Reshaping a minibinder against a bacterial HEPN domain protein

A leucine sits on the surface of a helix in a bacterial HEPN domain-containing protein, a hydrophobic side chain with a lysine one turn before it and an aspartate one turn after. This mixed surface is the target for a helical minibinder of 63 residues. All structures and outcomes here are computed, so each verdict comes from a modelled interface and none from an experiment.

Target sequence: MSAHAKSMILKAQDDLDTAKKHLSDNTQHDLVGYNLAQACEKFLKALCEMRGLEYPHDDEGHDLDALMQVLEEGNFSAISSHADIIELTPYNSPSAHIRKDERLDMEEYMGYVENLKKLVGEQLRLL

Starting binder: MTERERLEALFAEFDRYYAERPGDPELDKDREEVEEVLRRGLPSHYQIAIWLLEEAIAALRAA

The predicted pose of the binder on its target:
Amino acid sequence: MSAHAKSMILKAQDDLDTAKKHLSDNTQHDLVGYNLAQACEKFLKALCEMRGLEYPHDDEGHDLDALMQVLEEGNFSAISSHADIIELTPYNSPSAHIRKDERLDMEEYMGYVENLKKLVGEQLRLL
Amino acid sequence: MTERERLEALFAEFDRYYAERPGDPELDKDREEVEEVLRRGLPSHYQIAIWLLEEAIAALRAA
Repeated sequence: MSAHAKSMILKAQDDLDTAKKHLSDNTQHDLVGYNLAQACEKFLKALCEMRGLEYPHDDEGHDLDALMQVLEEGNFSAISSHADIIELTPYNSPSAHIRKDERLDMEEYMGYVENLKKLVGEQLRLL
Repeated sequence: MTERERLEALFAEFDRYYAERPGDPELDKDREEVEEVLRRGLPSHYQIAIWLLEEAIAALRAA
């Protein structure tokens, strides 16, 4: 596994820690969503790296649906049960501003990101 | 055994392989990453570092 993929997995944990730190602060909703989305992006890219799949590195690399589709088209069927994380894509910009009536439940979505982390851990043990 | 103690034990095992392979840039990076995890002392990173070392040691044993 590449040093880049290993670094992304560790940095994804930093993003998760930041999201957890601010989880109960409603004034930081967009920050929590950003960090959850960043963690997902890094975990999905690391999964692509572990499977030898090419993925977008530019603006498309922030679209969680695009990264999920790379894995699905690469026959990584286990990823399909993690599709809820795609809803974090609107948060995946430092300038994102999510309307109160469009806010996701960050505790629920943190749970989905933790499940994605478990999948990464399972794939590491298979290598 | 705590996660930190497990990580320290795996790092010691990894370091025995590492000592036989000086100048390998991938192993240098792996070593640096785990040293940083231990230095920061953030428990949330210990399980990931354990996963990464287990993969690295398995690869080194197969070599």

The leucine is the target's Leu10. From the binder's second helix, Glu33 and Val37 rest against it, Lys29 touches target Ala3, and Asp30 and Arg40 form salt bridges with target Lys6 and Asp14, respectively.

The binder's third helix runs along the site. At its polar end, Ser44 hydrogen bonds to target Asp17, and His45 to target Asp14. Ile48 fits among the target's Ile9, Leu10, Gln13 and Lys117, while Trp51 lies across its Lys117, Gly121 and Leu124. Farther along, Leu52 meets target Lys6, Leu10 and Leu124, and Glu55 reaches target Leu127. Each mutant alters the binder and is compared with its parent, the best design so far.

H45Y + L52D is expected to reduce affinity sharply. The model cannot place this mutant reliably, so only the old contacts offer clues. Aspartate at 52 would put a charge between the target's Leu10 and Leu124, probably at a high cost in lost hydration, though its effect cannot be separated from the tyrosine's.

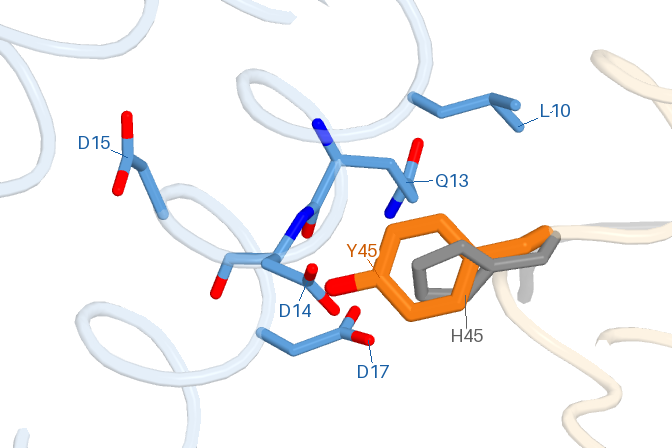
H45Y is laid onto the earlier pose near target Gln13 and Asp14, with the old side chain gray, the new one orange and target residues blue. These views use one predicted model apiece and draw its polar contacts as dashes; the text goes by what most predictions agree on, which may be fewer bonds.

With E26R + H45N + L52F, predicted affinity falls. The shorter Asn45 only grazes the target and loses histidine's hydrogen bond to target Asp14, a plausible cause. Phe52 picks up target Met1 and Ile9 but gives up Leu124, and position 26, already marginal, has no lasting contact. The binder's Asp30, Glu33 and Ile48 also lose some packing.

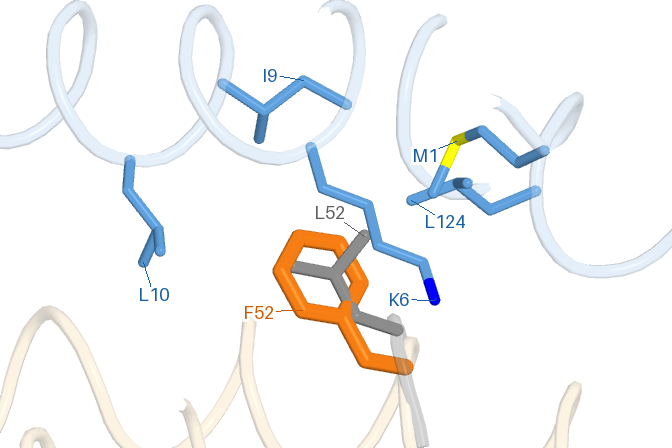
L52F is shown among target Met1, Lys6, Ile9, Leu10 and Leu124.

E33W + H45Y underperforms in silico. Trp33 meets target Leu10 just as glutamate does, and Tyr45 keeps a hydrogen bond to target Asp14. Elsewhere, binder Glu54 and Glu55 gain contacts with target Arg125 and Met1, but binder Arg40 loses its salt bridge and Lys29 and Ser44 lose packing. The larger rings may shift how the helices sit.

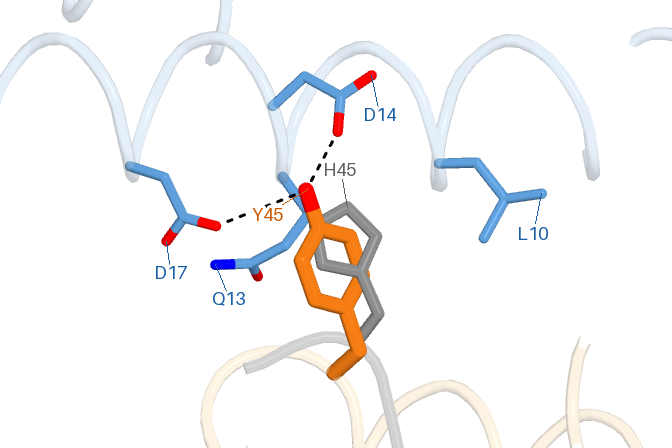
H45Y appears beside target Leu10, Gln13, Asp14 and Asp17.

S44E + H45V + W51F gives a large predicted loss, with no dependable bound structure. Each change has a possible cost: glutamate brings negative charge toward target Asp17, valine's side chain cannot hydrogen bond to target Asp14, and phenylalanine offers less surface than tryptophan over target Gly121.

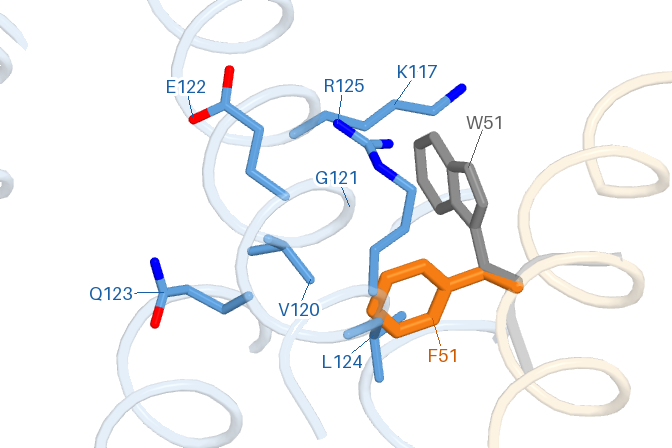
W51F is superimposed on the earlier pose by target Lys117, Gly121 and Leu124.

H45Y + L52F + A59R outperforms the starting design in silico, and all three changes are carried forward. Tyr45 lies against target Leu10 and Gln13 and hydrogen bonds to both the side chain and backbone of Asp14. Phe52 keeps leucine's partners and adds target Met1 and Ile9. This fuller fit may outweigh the lost Arg40 salt bridge and the approach of Arg59 to the like charge of target Lys6. Both rings also occur in earlier losing mutants, so the credit belongs to the combination.

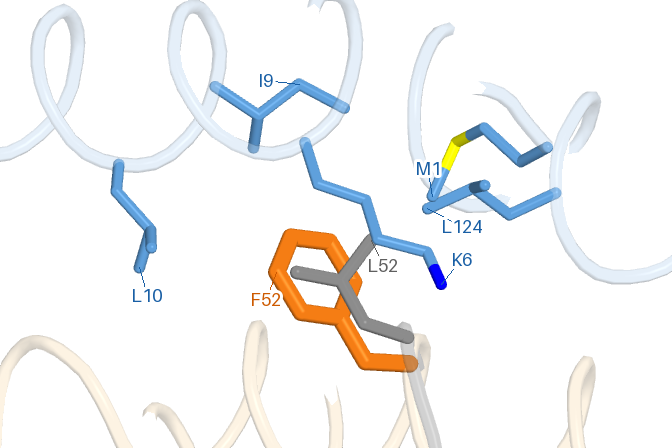
L52F is drawn with target Met1, Lys6, Ile9, Leu10 and Leu124.

For A9R + R39E + S44D, predicted binding is reduced. Asp44 gains a salt bridge to target Lys20 and a backbone hydrogen bond with target Lys117, but trades serine's bond to target Asp17 for a meeting of like charges. Binder positions 9 and 39 stay off the interface, so any effect of theirs is probably indirect.

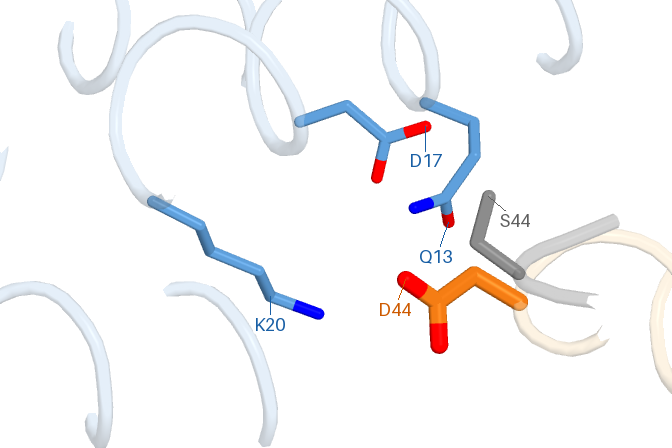
S44D is shown near target Gln13, Asp17 and Lys20.

Predicted affinity falls steeply with S44Q + W51M. The binder adopts a different pose, in which Met51 touches target Tyr34 and Gln44 has no stable partner. Because glycine lacks a side chain, target Gly121 leaves room for a broad, flat ring, and flexible methionine probably fills that space less well than tryptophan.

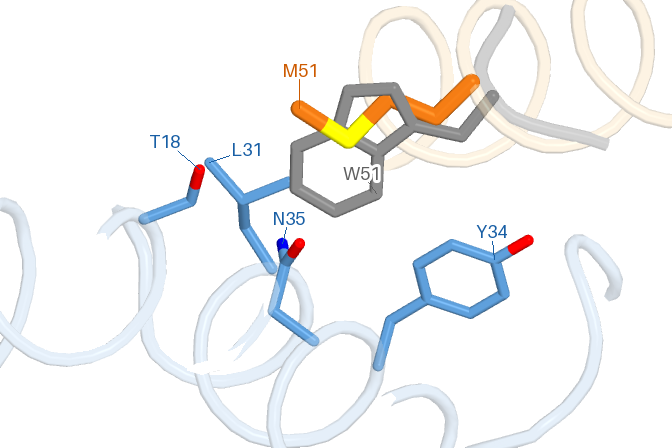
W51M appears near target Leu31, Tyr34 and Asn35, with the old binder laid onto the new pose.

E33L + S44R is a predicted loss. Leu33 preserves the contact with target Leu10, and Arg44 replaces serine's hydrogen bond to target Asp17 with a salt bridge. Both look chemically reasonable, and the contacts do not explain the result.

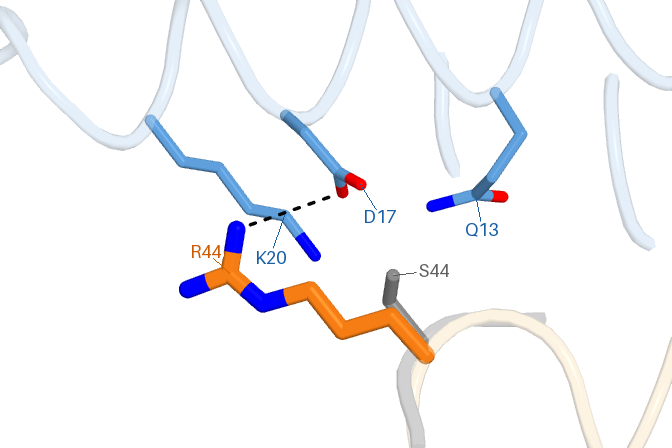
S44R is drawn beside target Gln13, Asp17 and Lys20.

W51H + F52Y underperforms by a wide margin in silico, and no reliable complex emerges. Both original rings lie against target Leu124. Histidine is smaller and more polar than tryptophan, while tyrosine adds a hydroxyl in largely hydrophobic surroundings, which suggests that aromatic character alone is insufficient for this pair.

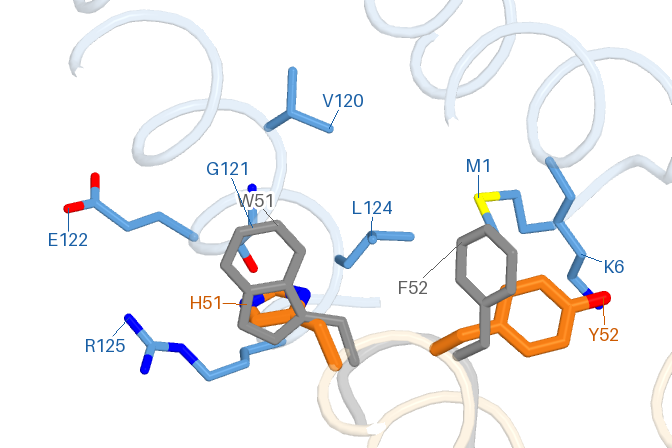
W51H + F52Y is laid onto the earlier pose near target Met1, Lys6, Gly121 and Leu124.

E33D + Y45E + I48L is expected to reduce affinity greatly, and its placement is uncertain. Glu45 would face target Asp14 with a like charge where tyrosine offers hydrogen bonds. The shorter Asp33 may also miss target Leu10, and leucine's different branching may fit poorly among target Ile9, Gln13 and Lys117.

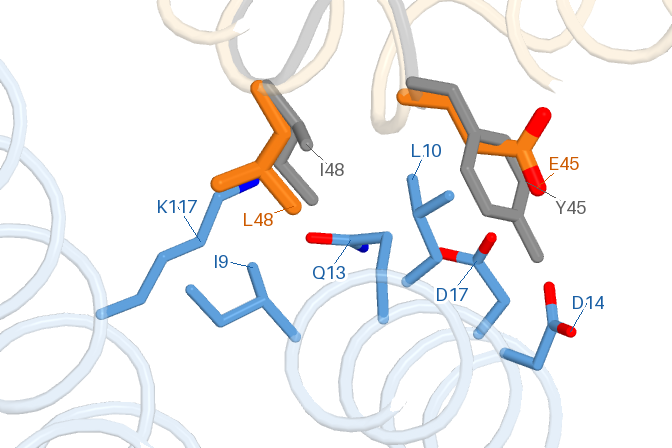
Y45E + I48L is shown with target Ile9, Gln13, Asp14 and Lys117.

D30L + I50A + E55D lowers predicted affinity. Leu30 gives up the salt bridge to target Lys6 and gains nothing in return. Asp55 still hydrogen bonds to the backbone of target Met1 but, being shorter, no longer reaches Leu127. Binder position 50 has no lasting contact either way, while Glu33 slips off target Leu10.

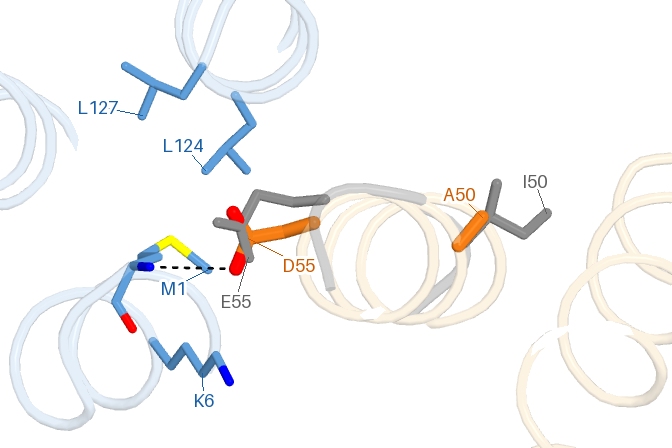
I50A + E55D appears with target Met1, Lys6, Leu124 and Leu127.

With S44D + Y46E, predicted binding is improved, and this mutant becomes the best design so far. Asp44 exchanges the hydrogen bond to target Asp17 for a salt bridge to Lys20, despite lying near target Glu114. Neither residue at 46 holds a contact. Along the binder's second helix, Glu33 moves from target Leu10 to pair with Lys6, and Val37 and Arg40 settle against Leu10, while Ile48 and Phe52 on the third helix lose some packing. Since S44D also occurs in a losing mutant, its companions appear to matter.

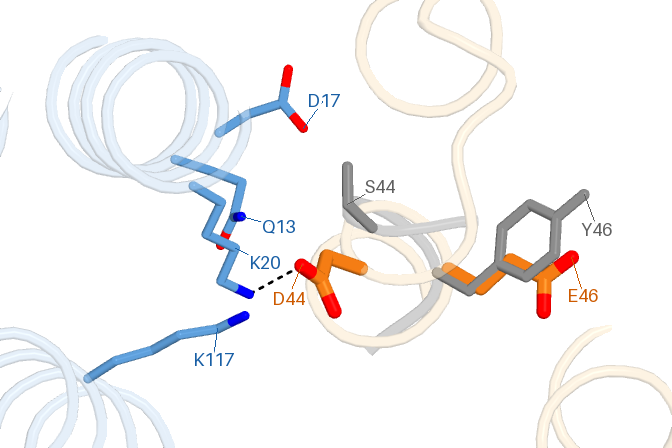
S44D + Y46E is drawn near target Gln13, Asp17, Lys20 and Lys117.

E36D + L42V brings a large predicted loss. Both changes shorten a side chain: position 36 in the second helix goes from resting on target Leu10 to skimming it, and loop position 42 loses a faint contact with target Asp17. Such small differences do not readily account for the size of the drop.

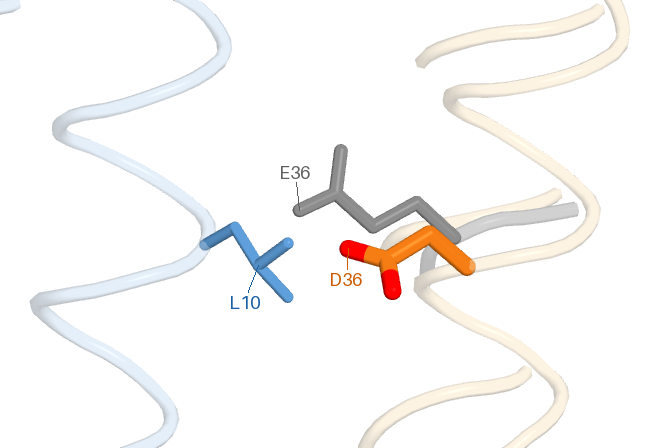
E36D is shown beside target Leu10.

For Y45H + W51F, predicted binding is much reduced, and the model finds no convincing arrangement. Histidine may not reproduce tyrosine's hydrogen bonds to target Gln13 and Asp14. Yet the starting design docks with His45, so suspicion falls more on the smaller ring at 51.

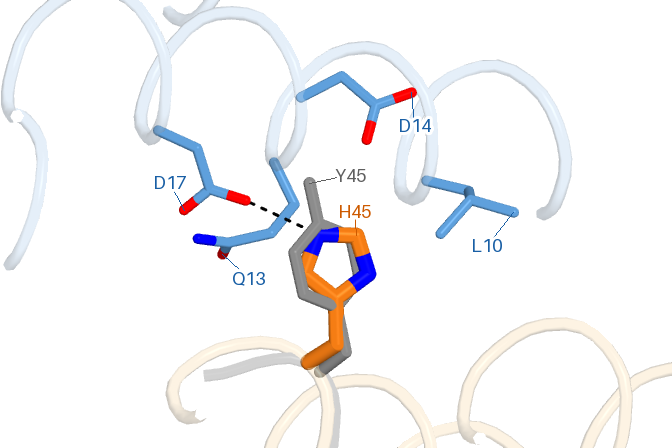
Y45H appears with target Leu10, Gln13, Asp14 and Asp17.

A9R + D30L is expected to enhance affinity, and both changes are kept. Leu30 replaces the salt bridge to target Lys6 with packing, which lysine's long hydrocarbon stem permits. Binder Arg9 remains off the interface. Asp44 adds a contact with target Gln13 and a salt bridge to Lys117, and Glu33 returns to target Leu10 as Val37 and Arg40 leave it. In the earlier D30L mutant the leucine finds no partner, so its value probably depends on the surrounding sequence.

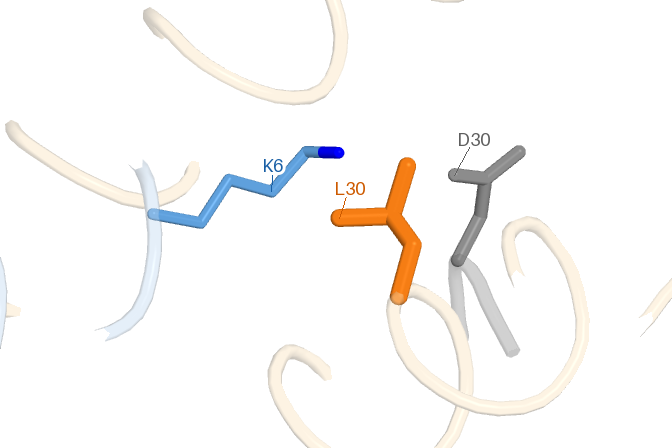
D30L is drawn next to target Lys6.

Predicted affinity drops sharply with D44P + E55R, leaving no trustworthy pose. Proline cannot maintain the salt bridges to target Lys20 and Lys117. Arginine reverses the charge of a residue that meets target Met1 and Leu127, and may add repulsion where binder Arg59 already approaches target Lys6.

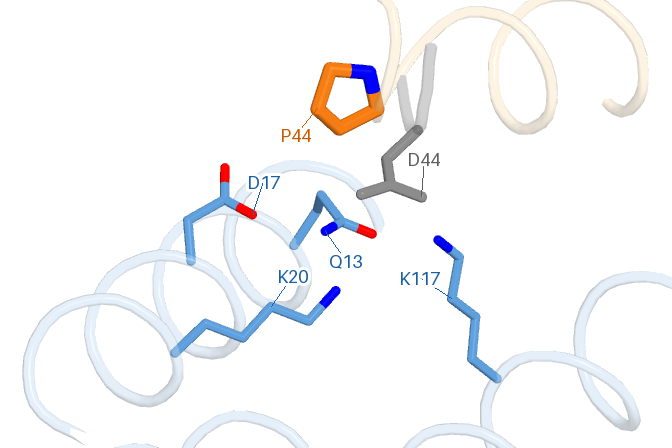
D44P is placed on the earlier pose near target Gln13, Asp17, Lys20 and Lys117.

E26Q + E54Y underperforms the best design so far in silico. Tyr54 makes a new contact with target Arg125, while Gln26 loses a glancing one with target Met1. Meanwhile the binder's Leu30, Glu33 and Ile48 come away from target Lys6, Leu10 and Lys117, respectively. The gain at the rim may come at the expense of the central fit.

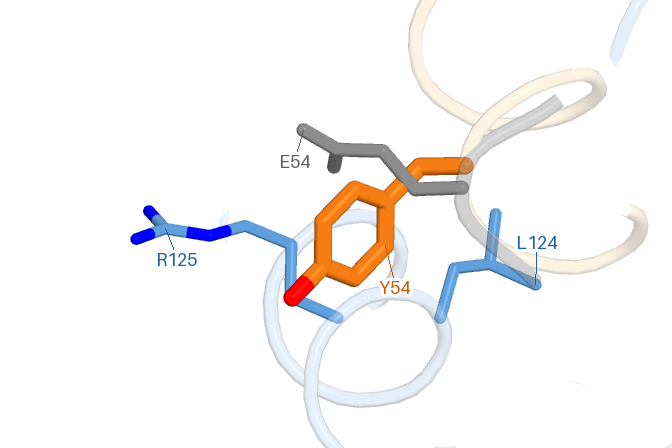
E54Y is shown by target Leu124 and Arg125.

E33L + F52L is expected to reduce affinity severely, and the binder cannot be positioned with confidence. Leucine probably fills less of the space that Phe52 occupies among target Met1, Lys6, Ile9, Leu10 and Leu124. However, the starting design docks with Leu52, and E33L occurs in another losing mutant, so either change may contribute.

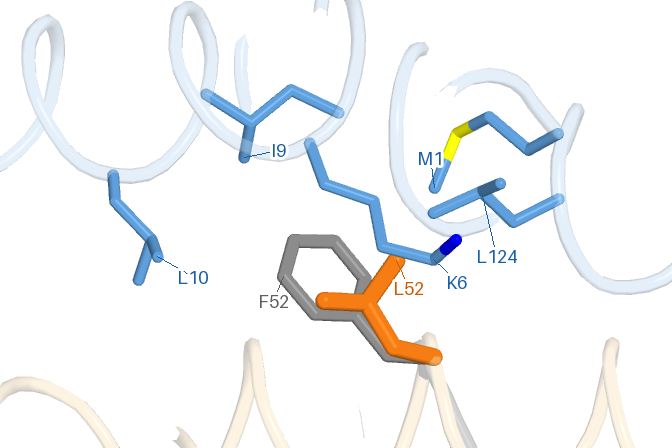
F52L appears among target Met1, Lys6, Ile9, Leu10 and Leu124.

E33R + D44E produces a large predicted loss. Arg33 still touches target Leu10, and Glu44 keeps the salt bridges to target Lys20 and Lys117, although its acidic neighbour on the target is now Glu114 instead of Asp17. The contacts change too little to explain the loss; repulsion between Arg33 and target Lys6 is one possibility.

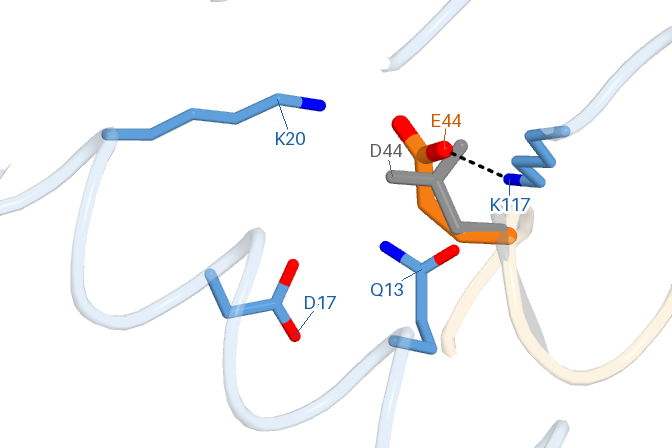
D44E is drawn with target Gln13, Asp17, Lys20 and Lys117.

The best design overall carries A9R + D30L + S44D + H45Y + Y46E + L52F + A59R. It far outperforms the starting design in silico, and its interface is modelled with confidence.

Final binder: MTERERLERLFAEFDRYYAERPGDPELDKLREEVEEVLRRGLPDYEQIAIWFLEEAIARLRAA

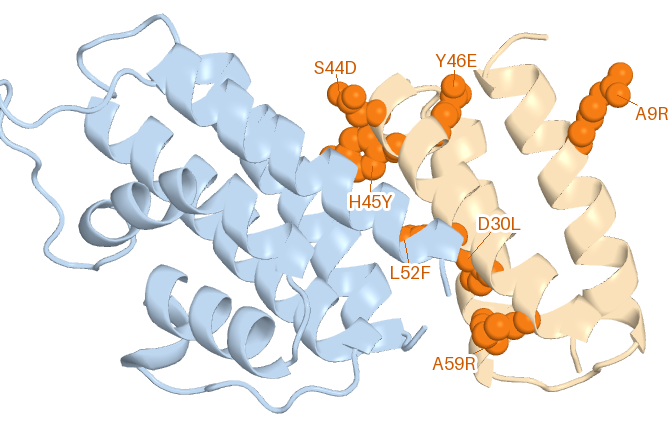
The whole final complex shows the target in pale blue and the binder in pale orange, with side chains that differ from the start as orange spheres.

The predictions favor a binder whose third helix carries a hydrophobic centre: Ile48 against target Ile9, Gln13 and Lys117, a broad Trp51 over target Gly121 and Leu124, and Phe52 spanning target Met1, Lys6, Ile9, Leu10 and Leu124. Every mutant that replaces Trp51 suffers a large predicted loss, although each includes other changes.

Around this centre, the models favor polar side chains of suitable reach. The binder's Tyr45 hydrogen bonds to target Asp14 and Asp17, its short, acidic Asp44 pairs with target Lys20 and Lys117, and its Glu55 spans target Met1 and Leu127. On the second helix, Leu30 lies along target Lys6 and Glu33 covers target Leu10, and no mutant replacing that glutamate gives a predicted gain.

The predictions argue against smaller side chains at binder position 51, polar or charged ones at 52, an acid or a short side chain at 45, and shortening or reversing the charge at 55. Because these preferences come from combined changes, each is best judged within the whole interface, where an attractive new contact can accompany the loss of others.